The target is Protein GET4 from Arabidopsis thaliana.

Target sequence: MSRERIKRELPPVQEHIDKLRKVIEEGNYYGALQMYKSISARYVTAQRFSEALDILFSGACIELEHGLVNCGADLAILFVDTLVKAKSPCNDETLDRIRCIFKLFPRVPVPPHLVDVSDDEDVQNLQESLGEARSRVENLTSFLRAAIKWSAEFGGPRTGYPELHAMLGDYLYTECPELDMVRISRHFVRAEDPEKFASMLVNFMGRCYPGEDDLAIARAVLMYLSMGNMKDANFMMDEIKKQAETKNPELSESDLIQFISYLLETLQRDALPLFNMLRVKYKSSIDRDQLLNELLDEIAERFYGVQRKNPLQGMFGDIFKMMG

Starting nanobody, numbered sequentially along the chain: EVQLVESGGGLVQAGGSLRLSCAASGFTFSEEAMGWYRQAPGKQRVVVATIMNIGATKYSNSVKGRFTISRDNAKNTVYLQMNSLKPEDTAVYYCAAGIPVYIRKDYWGQGTQVTVSS

Computed backbone of the complex, before any changes:
């Protein structure tokens, strides 16, 4: 009786959406936020998940359209949480909704005058702009991480749906004021677009990070290999050598790049002793970044069945880094 | 400026067929989901069929098997083939760009009347 009365007394979803749009147009953004949450919760309680999702999707889009990034992100994250509760499959319709929300997040420009700050007012303006940019990055990242996790649980690949990784990787590279190339690369290797990833790495090298270009390439190739993806690992090496010869000819002289070339040949064979010899021979290059050793341990486990000293550390480390 | 112009409506006998067209301009048509909606007298506007930019389609239960949505990205046009029409299909049919429950204000057509006589 009471459950059926509650379900029957809920109005059509479009009526709620129209009323809440008017609340937002009157300038009551936070009041609308609380109403979106309250109304969607009543539909969830009634197990009418499609209606709850419609309300949350509409609310996220409308709040973001009006520039209310915190309100819109809150609803976007709740939309994904509701997908999980509903056990909604990772299908084209839901992915399209996620794309729509993503496109409505505002761009975060870095003010061009930040390089030469000589005034207290300029320093304060810089700090405020960076704070707003970091808040927007956190909001969007939380939304997409939740969506990636949802996609992995409900019918997408175990590593997450590739386009969501591409969206997040591209956002982190183009819109974030601080570059975290390890995090960016972890998304791009799962994006199933090795050509775009290679182009992004070539662009990164053109931003004048001398002496570390080989590390960025090695991380990318080893990340592909740690996932068992020989095809994209080889494509990345070939494409980087082709594109980078004119921009950074010193890469052909890097011991680390030489190591990666030999490693790719070794992994095509049942050659664990050779794999171990390469790690010893190139130890000084590999030790330039602790992550390279972690990735090589994962590669040895995947290709040769070598048991890791701490198998839980590798598993938690990958998950934690994707979540961070 | 976004423009969506429907055509092909009219009067038809029950069991008959109509083909609606919607010519779109003012946005990147190939990147947008498109849909047909209808509003019967005294009722709210409801979704009839949607088509994603990649071609995937979805239909309301009342029209499954009878209506077919399609798009021609070269002509910036979305179509609704309506077969086996029933008097219950009588409504004003609207073309819209976007995803259901979030259609921006200017992304609706003006509508075309479809009347199915018994």
């Amino acid at each position: 009786m009471s459950r059926e009365r509650i379900k029957r007394e809920l109005p059509p979803v479009q009526e709620h959406i129209d009323k809440l749009r008017k609340v937002i147009e009157e300038g009551n953004y936070y009041g609308a936020l609380q109403m979106y949450k309250s109304i969607s919760a009543r539909y969830v309680t009634a197990q009418r998940f499609s209606e709850a999702l419609d309300i949350l999707f509409s609310g996220a889009c409308i709040e973001l359209e009006h520039g209310l990034v915190n309100c819109g992100a809150d609803l976007a994250i709740l939309f994904v949480d509701t997908l999980v509760k509903a056990k909604s499959p990772c299908n084209d319709e839901t992915l399209d909704r996620i794309r729509c929300i993503f496109k409505l997040f505002p761009r975060v420009p870095v003010p061009p005058h930040l390089v030469d700050v000589s005034d207290d007012e300029d320093v304060q303006n810089l700090q405020e702009s960076l704070g707003e940019a970091r808040s927007r990055v956190e909001n969007l990242t939380s939304f997409l991480r939740a969506a990636i996790k949802w996609s992995a649980e409900f019918g997408g690949p175990r590593t997450g749906y590739p386009e969501l990784h591409a969206m997040l990787g591209d956002y982190l590279y183009t819109e974030c004021p601080e570059l975290d190339m390890v995090r960016i690369s972890r998304h791009f290797v799962r994006a199933e677009d090795p050509e775009k990833f290679a182009s992004m790495l070539v662009n990164f090298m053109g931003r004048c990070y001398p002496g570390e270009d080989d590390l960025a390439i090695a991380r990318a190739v080893l990340m592909y290999l740690s996932m068992g993806n020989m095809k994209d690992a080889n494509f990345m090496m070939d494409e980087i050598k082709k594109q980078a010869e004119t921009k950074n000819p010193e890469l052909s002289e890097s011991d680390l790049i030489q190591f990666i070339s030999y490693l790719l040949e070794t992994l095509q064979r049942d050659a664990l002793p050779l794999f171990n010899m390469l790690r010893v021979k190139y130890k000084s290059s590999i030790d330039r970044d602790q992550l390279l050793n972690e990735l090589l341990d994962e590669i040895a486990e995947r290709f040769y069945g070598v048991q890791r000293k701490n198998p839980l550390q590798g598993m938690f480390g990958d998950i934690f880094k994707m979540m961070g | 400026e976004v423009q969506l112009v429907e055509s092909g409506g009219g009067l038809v006998q029950a069991g008959g067929s109509l083909r609606l067209s919607c010519a779109a301009s003012g946005f990147t048509f190939s990147e947008e989901a498109m849909g047909w909606y209808r509003q019967a007298p005294g009722k709210q506007r409801v979704v009839v069929a949607t088509i994603m930019n990649i071609g995937a389609t979805k239909y309301s239960n009342s029209v499954k098997g009878r209506f077919t949505i399609s798009r021609d990205n070269a002509k910036n046009t979305v179509y609704l083939q309506m077969n086996s029409l029933k008097p219950e299909d009588t409504a004003v049919y609207y073309c819209a760009a976007g995803i259901p429950v979030y259609i921006r204000k200017d992304y609706w057509g003006q509508g075309t009347q479809v009347t199915v006589s018994s």

All structures and binding effects described here are computed rather than measured.

## Variant 1: I54N

Once I54N is introduced, the predicted interaction with the target weakens sharply. In the starting design, Ile54 of the binder's CDR2 loop rests against target Asp92. With the polar asparagine in its place, the binder has no reliable modelled position, so there are no new contacts to explain the loss. The starting design remains the running best.

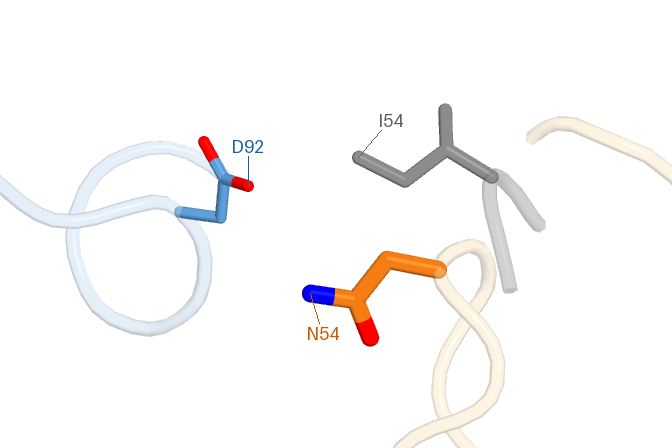
I54N near target Asp92, with the old side chain in gray, the new one in orange and the target in blue. Throughout, dashed lines are the polar contacts of just the one model drawn; the discussion ignores those that don't recur across predictions.

## Variant 2: I54K

The computed effect of I54K on binding is roughly neutral. Lysine trades the contact with target Asp92 for a salt bridge to Glu163, but also lies against the target's positively charged Arg99. The binder shifts, bringing its Tyr102 and Arg104 against target Glu65 and drawing Tyr102 away from target Cys100. These gains and losses may cancel, and the change is not kept.

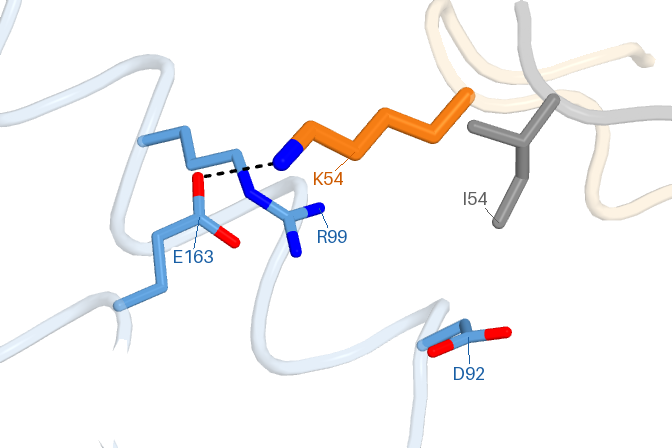
I54K with target Asp92, Arg99 and Glu163.

## Variant 3: P100Q

Introducing P100Q is expected to lower binding greatly. Binder Pro100, in CDR3, only grazes target Phe57 and Arg97, yet the glutamine variant cannot be placed on the target with confidence. Such slight contacts do not explain the result. Proline restricts the backbone, so it may hold neighboring side chains in position. Pro100 stays.

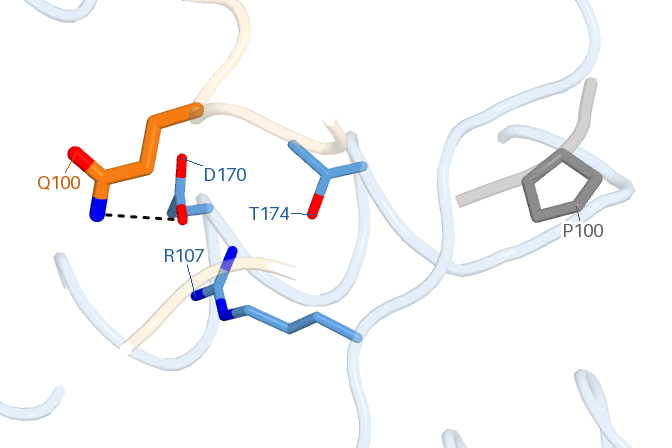
P100Q, with the old binder overlaid on the new pose, near target Arg107, Asp170 and Thr174.

## Variant 4: I54R

With I54R, predicted affinity improves. Where isoleucine touched target Asp92, arginine forms a salt bridge to target Glu163, despite the like charge of Arg99 nearby. Binder Val101 also settles against target Ser58. Lysine reaches the same glutamate without benefit, so charge alone is not enough; arginine's broad guanidinium group may fit the site better. This variant becomes the running best.

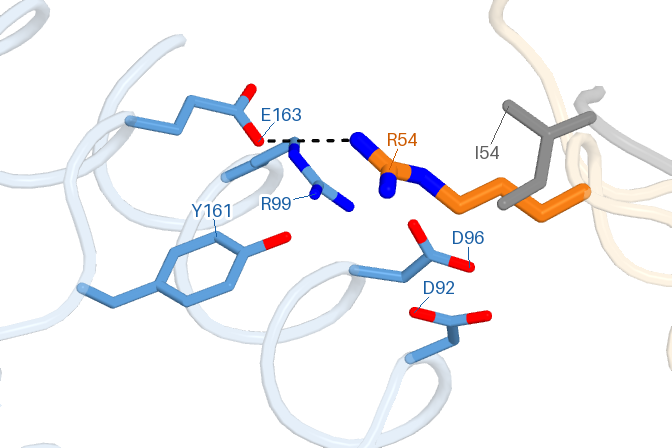
I54R with target Asp92, Asp96, Arg99, Tyr161 and Glu163.

## Variant 5: R54G

Once R54G is made, the modelled interaction becomes far weaker. Glycine has no side chain to sustain the salt bridge with target Glu163, and no dependable bound arrangement emerges. Its flexibility may also loosen CDR2. The running best keeps Arg54.

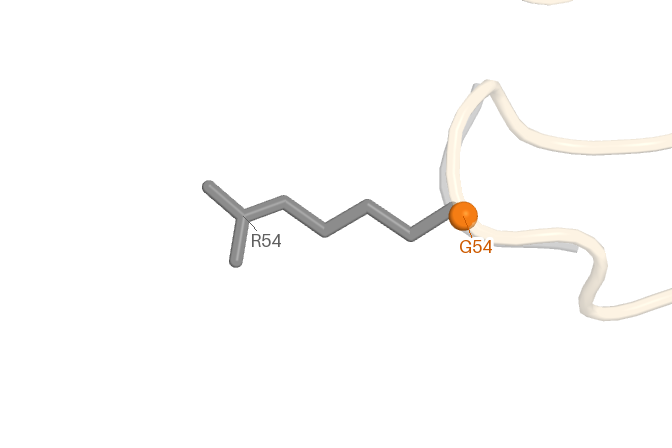
R54G, with the old binder overlaid on the new pose and no target residue close enough to draw.

## Variant 6: R54D

The predicted effect of R54D is strongly unfavorable. A short acid replaces the arginine that paired with target Glu163, and the binder's placement is again uncertain. Repulsion from target Asp92 and Glu163 is plausible, but uncharged asparagine and glycine also fare badly. The site may therefore need the greater hydrocarbon bulk that isoleucine, lysine and arginine share. Arg54 is retained.

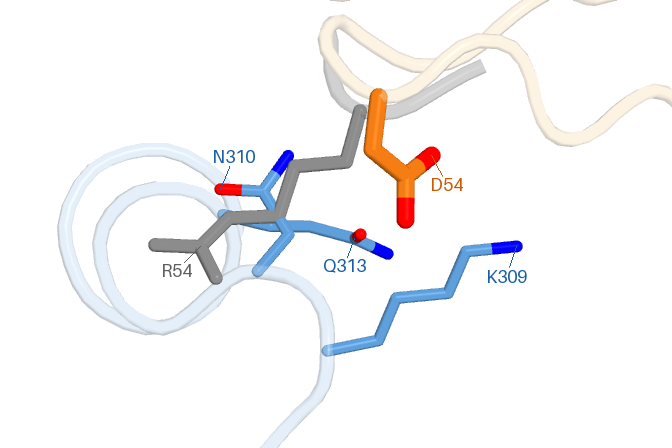
R54D, with the old binder overlaid on the new pose, near target Lys309, Asn310 and Gln313.

## Variant 7: V101F

Introducing V101F is predicted to raise binding. In CDR3, Val101 touches target Ile17, Asp54, Phe57 and Ser58, with a backbone hydrogen bond to Ser58. Phenylalanine keeps that bond and the contacts with Ile17 and Asp54, while exchanging close packing against Phe57 and Ser58 for target Val13. The ring probably covers the nonpolar patch of Val13 and Ile17 more fully. Phe101 joins Arg54 in the running best.

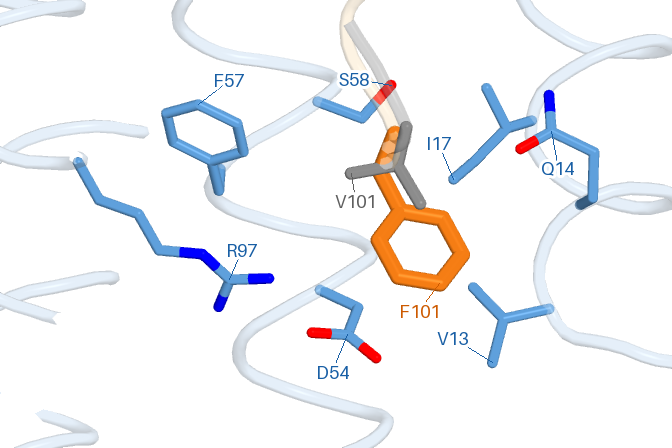
V101F among target Val13, Gln14, Ile17, Asp54, Phe57, Ser58 and Arg97.

## Variant 8: M52L

With M52L, computed affinity is about the same. In the running best, Met52 of CDR2 only brushes target Asp96, whereas leucine sits against both Asp92 and Asp96. Elsewhere, binder Ser62 gains a hydrogen bond to target Glu4, but binder Lys43 meets the like charge of target Arg8. The added contacts bring no clear net benefit, and the change is set aside.

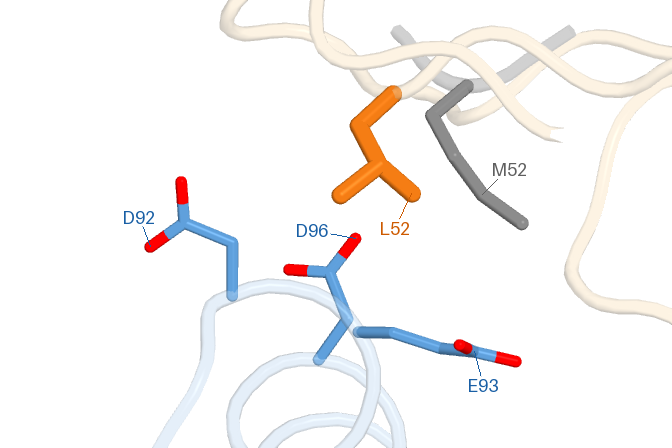
M52L beside target Asp92, Glu93 and Asp96.

## Variant 9: F101L

Once F101L is in place, the predicted interaction weakens greatly. Leucine preserves the backbone hydrogen bond to target Ser58 and the contacts with Ile17 and Asp54, but no longer reaches Val13. A new salt bridge from binder Arg104 to target Glu65 does not compensate. Since valine, leucine and phenylalanine are all hydrophobic, the ring's reach and flat shape seem to be what set it apart. Phe101 stays.

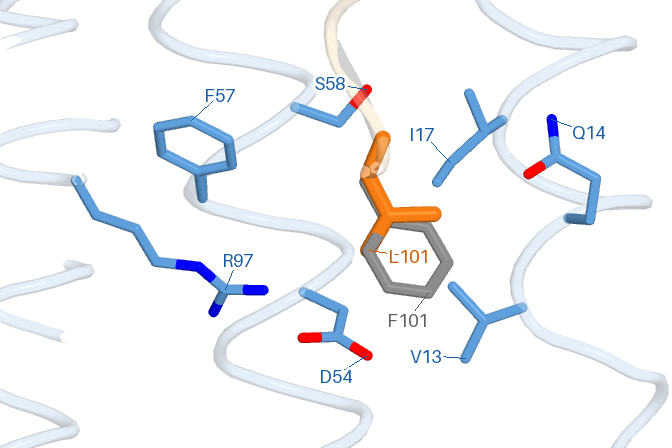
F101L among target Val13, Gln14, Ile17, Asp54, Phe57, Ser58 and Arg97.

## Variant 10: M52F

The modelled effect of M52F on binding is favorable. In place of methionine's glancing contact with target Asp96, the ring lies against both Glu93 and Asp96. Other binder residues also engage the target: Glu31 of CDR1 forms a salt bridge with Lys103, Asn53 makes a backbone hydrogen bond to Asp96, and Ala56 meets Asp92. A rigid ring may seat CDR2 along this acidic helix in a way that methionine and leucine do not. Phe52 enters the running best.

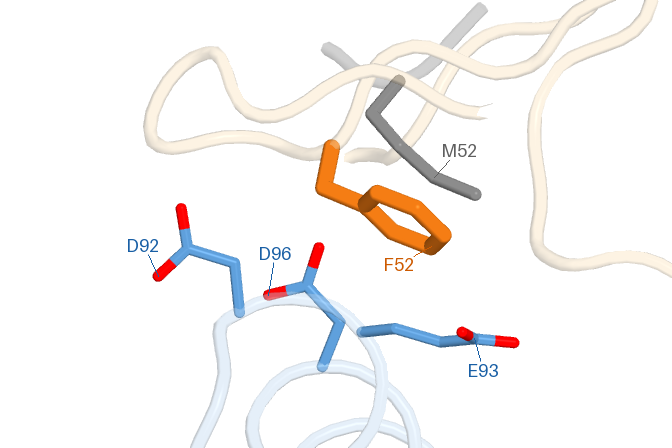
M52F beside target Asp92, Glu93 and Asp96.

## Variant 11: A56Y+Y102F

Introducing A56Y+Y102F is expected to lower binding. In CDR2, Ala56 simply touches target Asp92, while tyrosine lies against Asp92 and Glu93 and hydrogen bonds to their backbone and to Asp96. In CDR3, Phe102 keeps the contacts of Tyr102 with target Phe57, Cys61, Ile62, Glu65, Cys100 and Leu104, but lacks the hydroxyl that bonds to Glu65.

Binder Gln44 gains contacts with target Gln14 and Glu15. However, binder Phe52 loses target Glu93 and Asp96, and the salt bridge from binder Glu31 to target Lys103 breaks. The missing hydroxyl, crowding by Tyr56, or both could be responsible, since neither change is tested alone. Neither is carried forward.

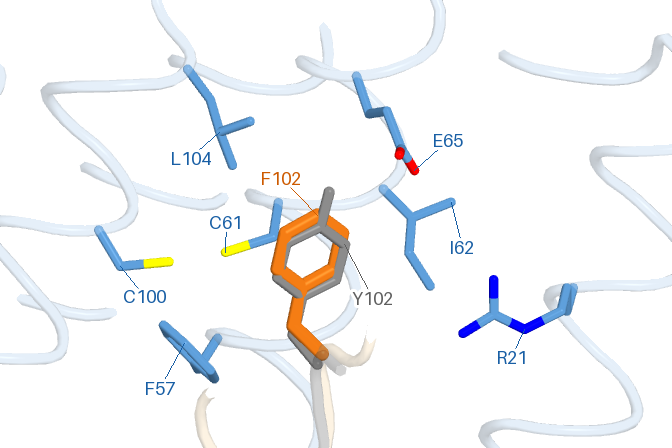
Y102F among target Arg21, Phe57, Cys61, Ile62, Glu65, Cys100 and Leu104.

## Variant 12: N53T+A56S

With N53T+A56S, predicted affinity improves. Both changes put small hydroxyl side chains in CDR2. Thr53 keeps the backbone hydrogen bond that asparagine made to target Asp96, fits against that residue, and adds hydrogen bonds to target Asp96 and Arg99. Ser56 keeps alanine's contact with target Asp92 and adds a hydrogen bond to it. Such groups probably suit this charged surface because they bond without crowding it, although the credit cannot be divided between them. Both pass into the running best.

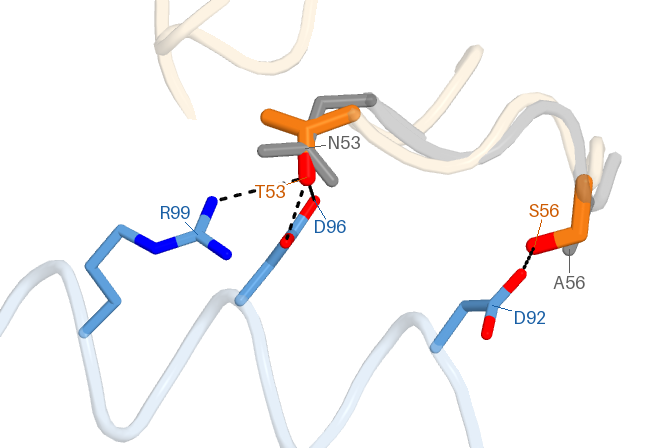
N53T+A56S with target Asp92, Asp96 and Arg99.

## Variant 13: I99M

Once I99M is introduced, the predicted interaction holds at about the same strength. Ile99 of CDR3 touches target Phe57, Asp96 and Arg97, and methionine exchanges Arg97 for Glu93. Binder Glu31 gains a backbone hydrogen bond to target Lys103, and binder Arg54 and Lys58 settle against target Leu95 and Glu93, respectively. Binder Phe52, however, loses target Asp96. The trade appears even, and Ile99 stays.

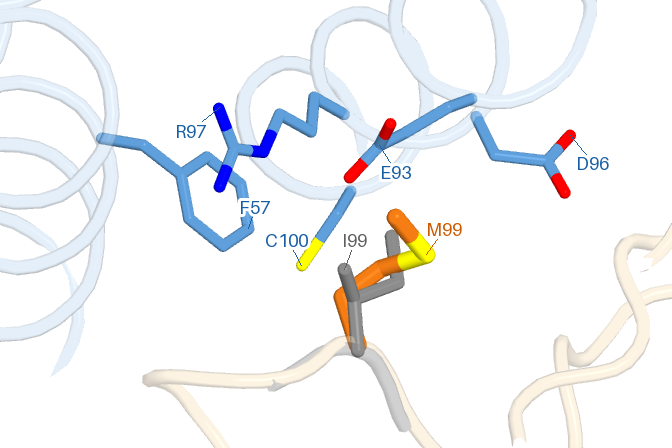
I99M with target Phe57, Glu93, Asp96, Arg97 and Cys100.

## Variant 14: S56R

The computed effect of S56R on binding is essentially null. Arginine still touches target Asp92, but loses serine's hydrogen bond and forms no salt bridge in return. Binder Lys58 gains packing against target Glu93, while binder Arg54 parts from target Asp92. The serine bond thus seems replaceable, and the position can hold a long, flexible side chain. The running best keeps Ser56.

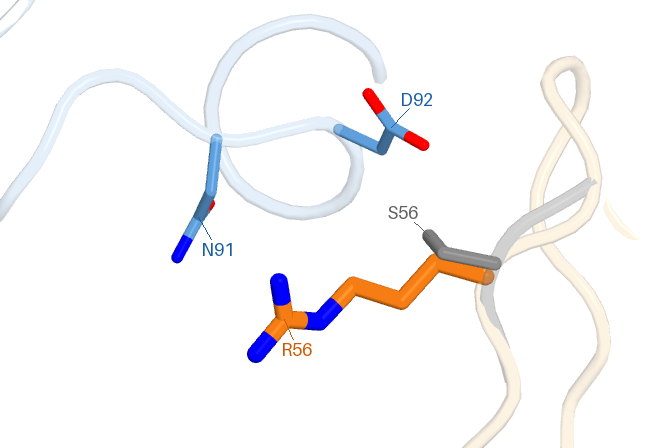
S56R beside target Asn91 and Asp92.

## What the target favors

The best design overall is variant 12, which carries M52F+N53T+I54R+A56S+V101F and is predicted to bind far better than the start.

Final sequence: EVQLVESGGGLVQAGGSLRLSCAASGFTFSEEAMGWYRQAPGKQRVVVATIFTRGSTKYSNSVKGRFTISRDNAKNTVYLQMNSLKPEDTAVYYCAAGIPFYIRKDYWGQGTQVTVSS

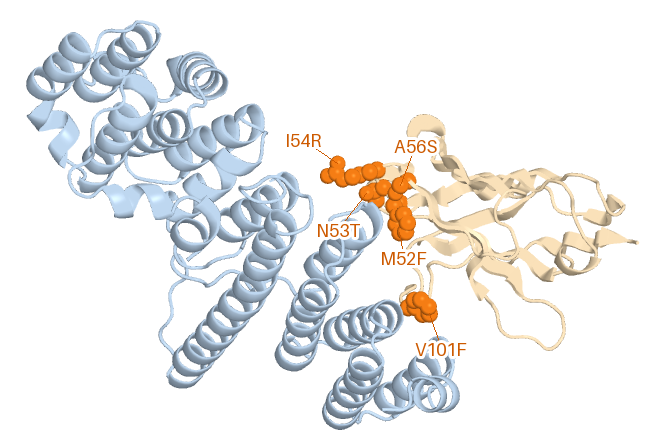
The whole final complex, with the target in pale blue, the binder in pale orange and the side chains that differ from the start as orange spheres.

The predictions favor a binder that meets two kinds of surface on the GET4 helices. CDR3 covers the more nonpolar one. It does best with phenylalanine at 101, reaching target Val13 and Ile17, and with proline kept at 100. Isoleucine or methionine serves at 99, against target Phe57. Binder Tyr102 lies among hydrophobic residues and bonds to target Glu65, although the value of its hydroxyl alone is untested.

CDR2 faces the charged surface around target Asp92, Glu93 and Asp96. Here the predictions favor an aromatic ring at binder position 52, small hydroxyl side chains at 53 and 56 taken together, and arginine at 54, which in the final model pairs with target Glu163 and hydrogen bonds to Tyr161. Position 56 also tolerates arginine. Salt bridges from binder Glu31 and Lys58 to target Lys103 and Glu93, respectively, complete the interface.

The predictions weigh most heavily against glycine, asparagine or aspartate at binder position 54, glutamine at 100 and leucine at 101. They also disfavor combining Tyr56 with Phe102.